The target is a metallopeptidase family protein from Clostridia: MDAFPSINEILEILNEIAEEIPGEFFRRLNKGIILLPDYKLHKNSKDPNKLYVMGEYSSDITGRQIRIYYGSLKKVYHDMPLEILKVKLKDVLLHEFTHHLESLAGENNLEIKDATALAKYMENDF

The starting binder is an antibody Fv: VH: QVQLVQSGAEMKKPGASVKVSCKASGYTSTKDVFHWVRQAPGQGLEWMGWIALYNGETNYAQKFQDWVTMTRDTSINTAYMELRLRSDDTAVYYCARSDSINRGSDMEDWGQGTLVTVSS VL: DIQMTQSPSFLSASVGDRVTITCRASQGIRKFLAWYQQKPGKAPKLLIYAAEVLHRGVPSRFGGSGSGTEFTLTISSLQPEDFATYYCQQGYEVPLTFGPGTKVEIK

A model of the two together, with the target as the first chain:
């Protein structure tokens, strides 16, 4: 049918998903959520069955960032109907927010309630 | 389409403060960040910092840390930049918005700029 | 802080020319690079983000490439409305920093 959505179309879908995420979960995400055009292979990836990284969470002295790899999404989901693709994109993004909240909970007396709230939010099918 | 409208030009003396406003209209997200970027006459662009509209969280360039205060009023979708002025702070001050995605990385929409002139 | 440099500082070209502008970062910034166009008296306008992705509404004659420390902006066939100053900007870490600009003028 149609080709896989363009990177700008994926960006728009991700922005719609982000609007549904509680604002408190963006706290201290100072380097933001970045949609990158490349694909990325997992360190354990093996030919011929490559393993693609679709999203990742980074936390270092310069800040905290979620990265989403358009090239990886295209490789993994190229034949997926749009409605199912949107569900998968939401899953990818929420997975990285889980890492973000877990990282905050592990830093300097951070409340565990943020991680619990995200887990409950994800259970309610967002 | 998001539009950013800034407050008008200001003339100030060294030691005074200026508060520039930036009102967003059109589609906006509470997760957006608003940057402040200045440009002295005939010079390039200098990033000053950003503020998250949702919670007021800020990131300032070290150069401006003791001189700038960024605030916002979510009820009217407005960001503010207040700067304690020195004689070399004459510039056009821009606000700019980053999307919920690419948040804090690039500046998608820009205000028209506010000229602040500092004269003794 | 990450220092950004641009080459050339100034470029004189004719309508229809192919124009290439180079931007260098003082350390690796992956693809966290944006390009902006600014005309006199106007705010900058985003052209390219993530080093190579055209922002919506930007003409296809603009292109970007690069990764790591070296990046290029290309205008494949210069038009009269393209005479402006072009800035690169890294978005890899705070403080966000701009290159010094490349002014493109009509020959």
């Amino acid at each position: 049918m149609d080709a896989f959505p363009s990177i700008n179309e994926i960006l728009e879908i991700l922005n719609e998903i982000a609007e549904e995420i509680p604002g408190e979960f963006f706290r201290r995400l100072n380097k933001g959520i970045i949609l990158l055009p490349d694909y990325k292979l997992h360190k354990n990836s093996k030919d011929p069955n490559k393993l693609y990284v679709m999203g990742e969470y980074s936390s270092d002295i310069t800040g905290r960032q979620i990265r989403i790899y358009y090239g990886s999404l295209k490789k993994v989901y190229h034949d997926m109907p749009l409605e199912i693709l949107k569900v998968k994109l939401k899953d990818v993004l929420l997975h990285e927010f889980t890492h973000h909240l877990e990282s905050l909970a592990g830093e300097n007396n951070l409340e565990i309630k943020d991680a619990t709230a995200l887990a409950k939010y994800m259970e309610n099918d967002f | 389409q998001v539009q950013l409208v800034q407050s008008g030009a200001e003339m100030k003396k060294p030691g005074a403060s200026v508060k520039v406003s930036c009102k967003a209209s059109g589609y906006t997200s509470t997760k957006d960040v608003f940057h402040w970027v200045r440009q002295a006459p005939g010079q390039g662009l200098e990033w000053m910092g950003w503020i998250a509209l949702y919670n007021g969280e800020t990131n300032y360039a070290q150069k401006f840390q003791d001189w700038v205060t960024m605030t916002r009023d979510t009820s009217i979708n407005t960001a503010y930049m207040e700067l304690r002025l020195r004689s070399d702070d004459t510039a056009v001050y821009y606000c700019a918005r980053s999307d919920s995605i690419n948040r804090g990385s690039d500046m998608e929409d820009w205000g028209q700029g506010t000229l602040v002139t500092v004269s003794s | 802080d990450i220092q950004m440099t641009q080459s050339p500082s100034f470029l004189s070209a004719s309508v229809g020319d192919r124009v290439t502008i180079t931007c260098r970062a003082s350390q690796g910034i992956r693809k966290f690079l944006a390009w902006y166009q600014q005309k006199p008296g106007k705010a900058p306008k985003l052209l390219i983000y993530a080093a190579e992705v055209l922002h919506r509404g930007v003409p296809s004659r603009f292109g970007g490439s690069g990764s790591g420390t070296e990046f290029t902006l290309t205008i494949s066939s210069l038009q009269p409305e393209d005479f402006a100053t072009y800035y690169c900007q890294q978005g890899y870490e705070v403080p966000l920093t701009f290159g010094p600009g490349t002014k493109v003028e009509i020959k």

The site spans a helix running through N8, L11, N15 and E19, a loop around F26 to G32, and a strand from I33 to L36, with P37, D38 and R67 nearby. Target residues have no prefix, while binder residues carry H: or L: for the heavy or light chain, each numbered sequentially. All structures and outcomes here are computed predictions, not measurements.

## Mutant 1: L:R30E

In CDR-L1, L:R30 hydrogen-bonds to Y69 and sits near the positively charged K40 and R67. In the L:R30E mutant, predicted binding is far stronger than in the starting design.

The glutamate forms a salt bridge with R67, and L:F32 now rests against R67 too. Turning repulsion into attraction probably outweighs the lost hydrogen bond. This becomes the working design.

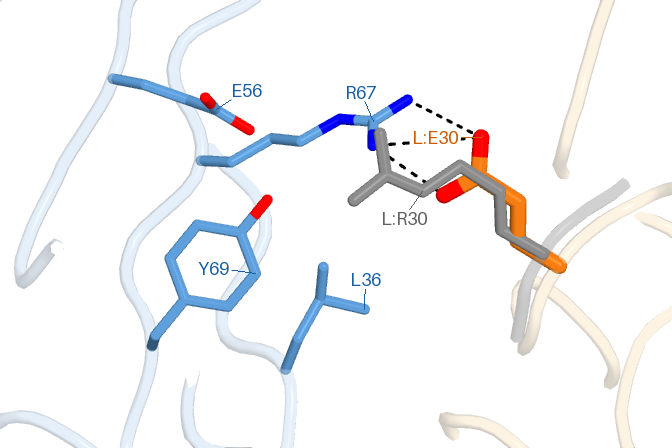
L:R30E near R67 and Y69, with the old side chain gray, the new one orange and target residues blue. Only one of the repeated predictions is pictured each time, with dashes for its possible hydrogen bonds; the text goes by what most predictions agree on, which may be fewer bonds.

## Mutant 2: H:Y54V/H:I101V/H:D106S/L:E30N

H:Y54 touches G23, F26 and the R27 backbone, while H:I101 nestles among L11, L14, N15 and I33. H:D106 has no lasting contact, and L:E30 pairs with R67. Introducing these substitutions leaves predicted affinity about unchanged, so the working design stays.

H:V54 retains only G23, and L:N30 merely grazes R67. New hydrogen bonds may compensate, linking the H:V101 and I34 backbones, H:T30 with E19, and H:S100 with N15.

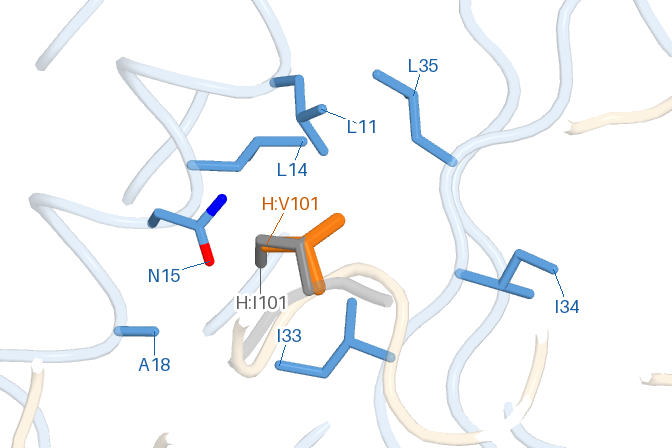
H:I101V among L11, L14, N15, I33 and I34.

## Mutant 3: H:I101V/L:E30R

This pair shortens H:I101, which lies between the helix and I33, and replaces the glutamate facing R67. With both introduced, predicted affinity falls sharply.

Valine preserves the isoleucine's contacts. Arginine, however, puts positive charge back beside R67, and L:F32 loses touch with that residue. Since this undoes mutant 1, charge is the likely cause.

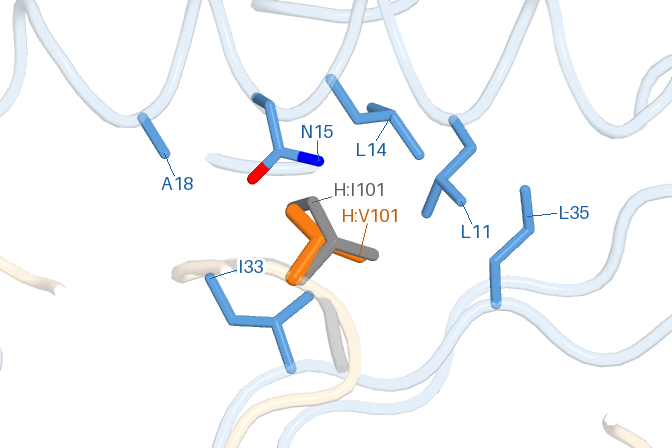
H:I101V beside L11, L14, N15 and I33.

## Mutant 4: H:I101Y

Besides its packing between helix and strand, H:I101 hydrogen-bonds to N15 through its backbone. All told, the H:I101Y mutant is predicted to bind more weakly than the working design.

Tyrosine keeps the same neighbors and bonds to the L14 backbone, while the H:S100 side chain picks up N15. But N15 loses its bonds to the backbone at H:100 and H:101, along with its packing against H:D99. The bulky ring seems to displace the loop.

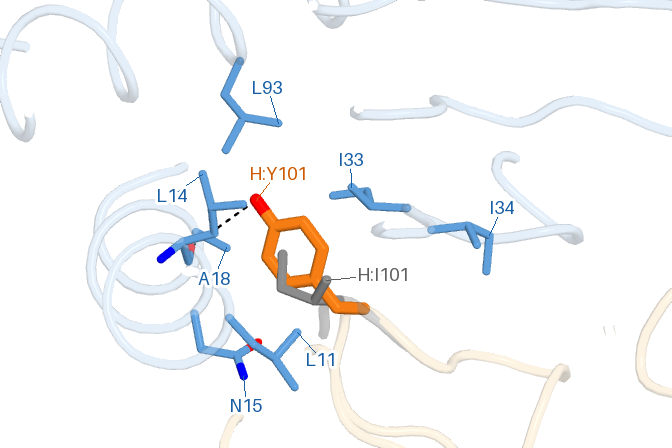
H:I101Y with L11, L14, N15 and I33.

## Mutant 5: L:E30L

Leucine replaces L:E30, the salt-bridge partner of R67. In this mutant, modelled binding is weaker than in the working design.

Leucine only brushes R67. This suggests that the negative charge contributes something of its own, beyond removing the original repulsion.

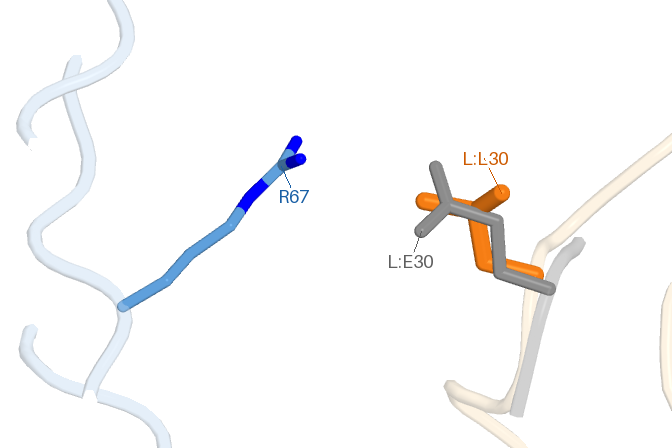
L:E30L opposite R67.

## Mutant 6: H:R103H/L:F32L

H:R103 bonds to the L29 backbone and lies against G32, while L:F32 covers I34, L36 and R67. Introducing the pair increases predicted affinity, and both substitutions join the working design.

Histidine keeps only G32, and leucine sits lightly against I34, L36, Q65 and R67. These thinner contacts do not explain the gain, and neither substitution can be credited alone.

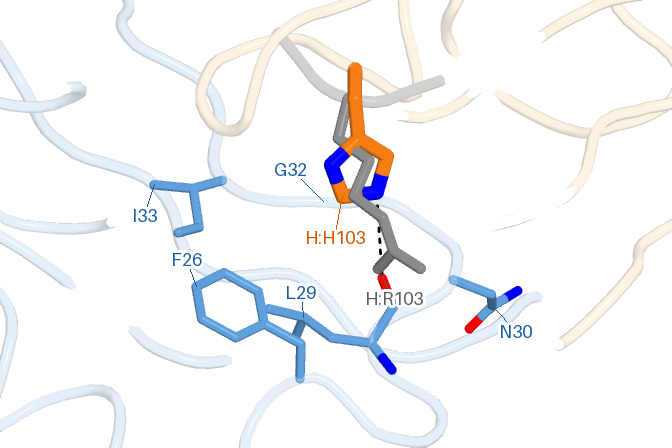
H:R103H near L29, N30 and G32.

## Mutant 7: H:N102L

H:N102 pairs backbone to backbone with I33, and its side chain hydrogen-bonds to the L35 backbone. With H:N102L introduced, computed affinity falls.

Leucine reaches L11, but the bonds to the strand disappear. In this version of CDR-H3, the added hydrophobic contact apparently cannot make up for them.

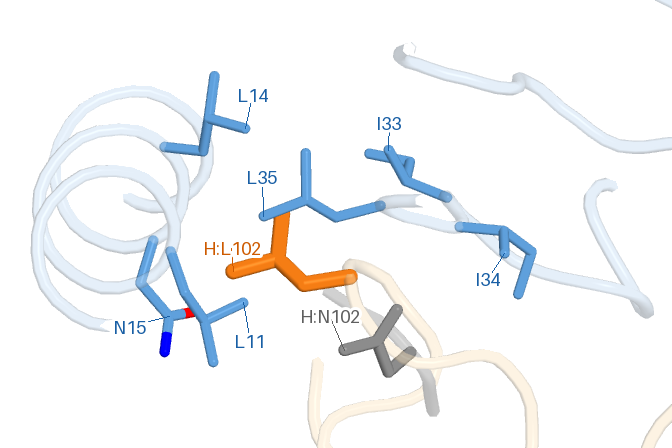
H:N102L alongside L11, I33 and L35.

## Mutant 8: H:G104Y/L:Y49F

H:G104 makes no consistent contact, and the framework residue L:Y49 hydrogen-bonds to N8. All told, this mutant is expected to bind much like the working design, and it is not kept.

H:Y104 lies against N30 and K31 and bonds to their backbones. L:F49 touches L11 but lacks the hydroxyl for N8, and a salt bridge between L:R56 and E12 also goes. Gains and losses plausibly cancel.

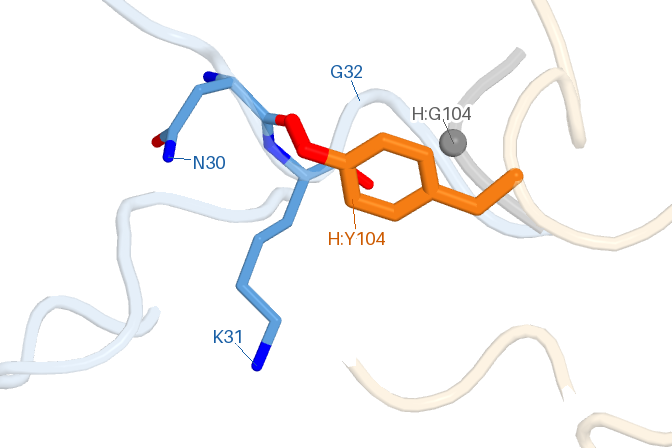
H:G104Y beside N30, K31 and G32.

## Mutant 9: H:W50Y/H:N102E/H:E108M/L:A50V

H:W50 rests on N30, H:N102 holds the I33 and L35 backbones, and L:A50 touches P37. H:E108 has no regular target partner. In this mutant, predicted binding is weaker than in the working design.

H:Y50 trades packing for a bond to the N30 backbone, L:V50 keeps P37, and H:M108 stays uninvolved. H:E102 retains I33 but loses L35, perhaps because a charged glutamate side chain cannot donate a hydrogen bond. That may contribute, though no substitution is isolated here.

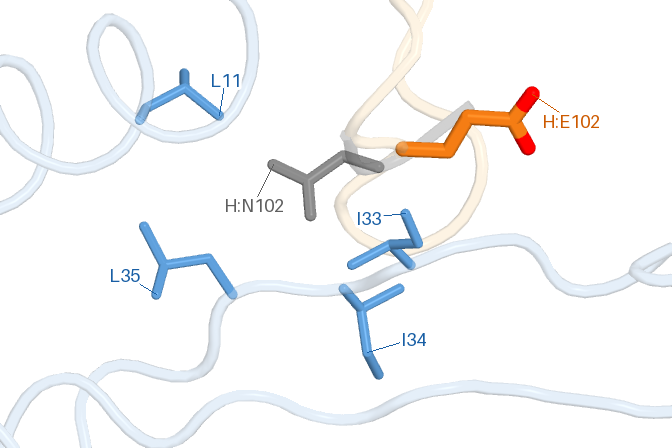
H:N102E next to I33, I34 and L35.

## Mutant 10: H:D99P/H:I101V/H:N102L/H:D106G

All four positions lie in CDR-H3. H:D99 bonds to N15, H:I101 sits between helix and strand, H:N102 bonds to I33 and L35, and H:D106 lacks a stable contact. Introducing the set increases predicted affinity, making this the working design.

H:P99 leans on N15, H:V101 keeps the isoleucine's contacts, and H:G106 remains unengaged. H:L102 loses L35 but, unlike in mutant 7, keeps the backbone pairing with I33, which H:S100 now joins. H:H103 also gains contact with K31, and L:K31 with P37. Proline restricts a backbone and glycine frees it, so the loop may adopt a shape that accommodates a leucine that was unfavorable alone.

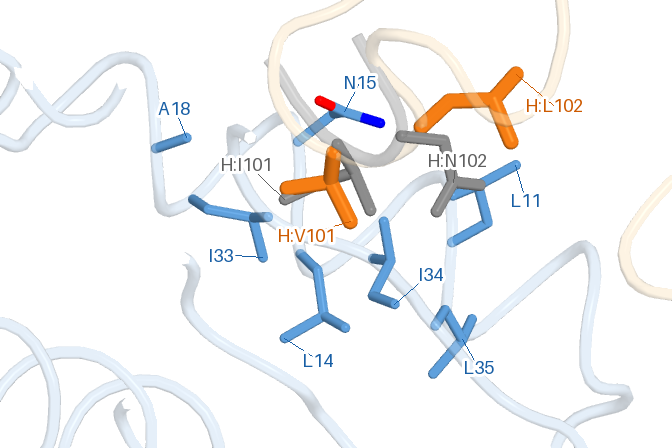
H:I101V/H:N102L with L11, L14, N15, I33 and L35.

## Mutant 11: H:S29D/H:Y54S/H:V101I/H:H103Y

H:S29 hydrogen-bonds to E19, and H:Y54 engages G23, F26 and R27. H:V101 bridges helix and strand, while H:H103 lies against K31 and G32. With these substitutions introduced, modelled affinity falls.

H:I101 and H:Y103 preserve their predecessors' contacts, but H:D29 puts negative charge beside E19, H:S54 lets go of the target, and H:L102 loses its bond to I33. Together these probably outweigh new contacts between H:T30 and E19.

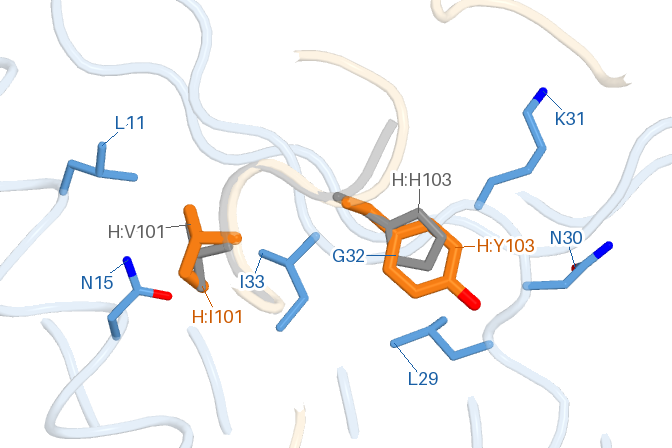
H:V101I/H:H103Y near L11, N15, K31, G32 and I33.

## Mutant 12: H:E57S/H:V101L/L:Y49R/L:L54M

H:E57 bonds to the R28 backbone, and H:V101 bonds to N15 from its hydrophobic niche. L:Y49 and the L:L54 backbone both hold N8, with the tyrosine also touching L11. All told, this mutant is predicted to bind far more weakly than the working design.

H:S57 disengages, L:R49 keeps N8 but loses L11, and L:M54 hardly reaches N8. H:L101 retains its hydrophobic neighbors but loses N15, as does H:P99. H:L102 parts from I33, and L:K31 from P37. Leucine's different branching may unsettle CDR-H3, but the losses are too widespread to pin on one substitution.

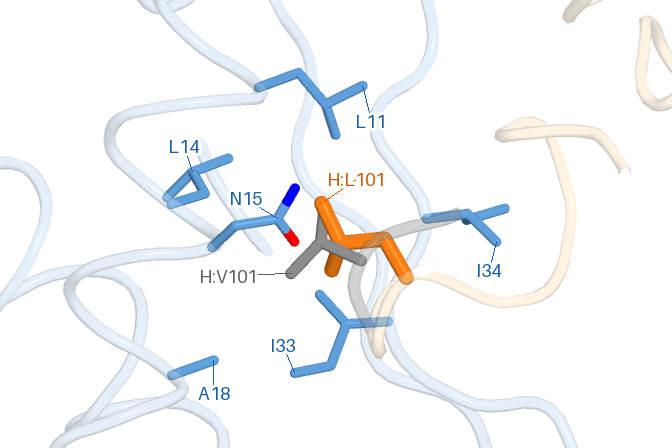
H:V101L among L11, L14, N15 and I33.

## Mutant 13: H:L102N/H:H103R/L:E30N/L:L32F

H:L102 pairs with I33, H:H103 touches K31 and G32, L:E30 bridges to R67, and L:L32 meets I34 and L36. In this mutant, computed binding is far weaker than in the working design.

Three positions return to their starting residues: H:N102 regains L35 and touches L11, H:R103 trades K31 for L29, and L:F32 adds Q65. Meanwhile, L:N30 only skims R67, and L:A50 loses P37. The missing salt bridge probably matters, but mutant 2 tolerates the same asparagine, so undoing mutant 6 and part of mutant 10 may also contribute.

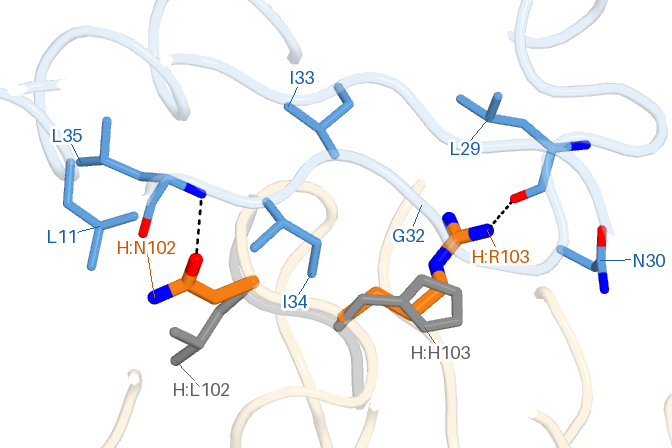
H:L102N/H:H103R with L11, L29, G32, I33 and L35.

## Mutant 14: H:E57K/H:V101E/H:S105V/L:E52K

H:E57 bonds to the R28 backbone, H:V101 sits among L11, L14, N15 and I33, and H:S105 grazes I34. L:E52 rests on P37 near the negative D38. Introducing these substitutions greatly decreases predicted affinity.

The mutant cannot be placed reliably on the target, so its contacts are unknown. Burying a charge at H:101 is a plausible cause, though untested on its own.

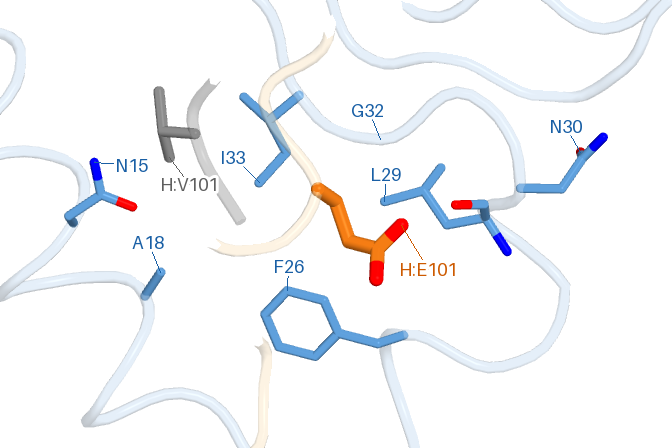
H:V101E laid onto the working design's pose, near N15, A18, F26 and I33.

## The resulting design

The best design is mutant 10, which carries H:D99P/H:I101V/H:N102L/H:R103H/H:D106G/L:R30E/L:F32L. It has a confidently modelled interface and is predicted to bind far more strongly than the start.

Its sequence is: VH: QVQLVQSGAEMKKPGASVKVSCKASGYTSTKDVFHWVRQAPGQGLEWMGWIALYNGETNYAQKFQDWVTMTRDTSINTAYMELRLRSDDTAVYYCARSPSVLHGSGMEDWGQGTLVTVSS VL: DIQMTQSPSFLSASVGDRVTITCRASQGIEKLLAWYQQKPGKAPKLLIYAAEVLHRGVPSRFGGSGSGTEFTLTISSLQPEDFATYYCQQGYEVPLTFGPGTKVEIK

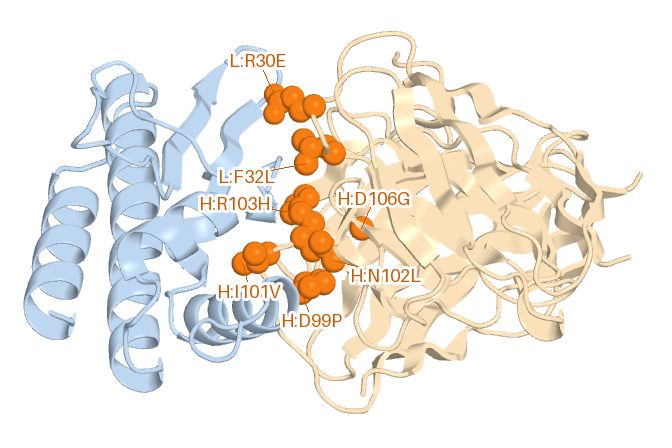
The whole complex, with the target pale blue, the binder pale orange and side chains changed from the start as orange spheres.

The clearest preference in the predictions is for glutamate at L:30, facing R67. They also favor valine or isoleucine at H:101, set against L11, L14 and I33, within a CDR-H3 whose backbone hydrogen-bonds to N15 and I33. Leucine at H:102 is favored only in combination, here with H:P99, H:V101 and H:G106; in the earlier loop, asparagine does better. Likewise, H:H103 and L:L32 are supported as a pair.

Around this core, the favored design keeps a small, neutral hydrogen-bonding residue at H:29 for E19, and tyrosines at H:54 for the G23 to R27 loop and at L:49 for N8 and L11. H:K31 and H:E57 bond to the target backbone, and L:K31 pairs with D38, though none of these peripheral positions is tested alone.

The predictions argue against positive charge or leucine facing R67, and against a bulky ring at H:101. More tentatively, they disfavor leucine or glutamate at H:101, negative charge beside E19, and substitutions that pull the CDR-H3 backbone away from N15 and I33.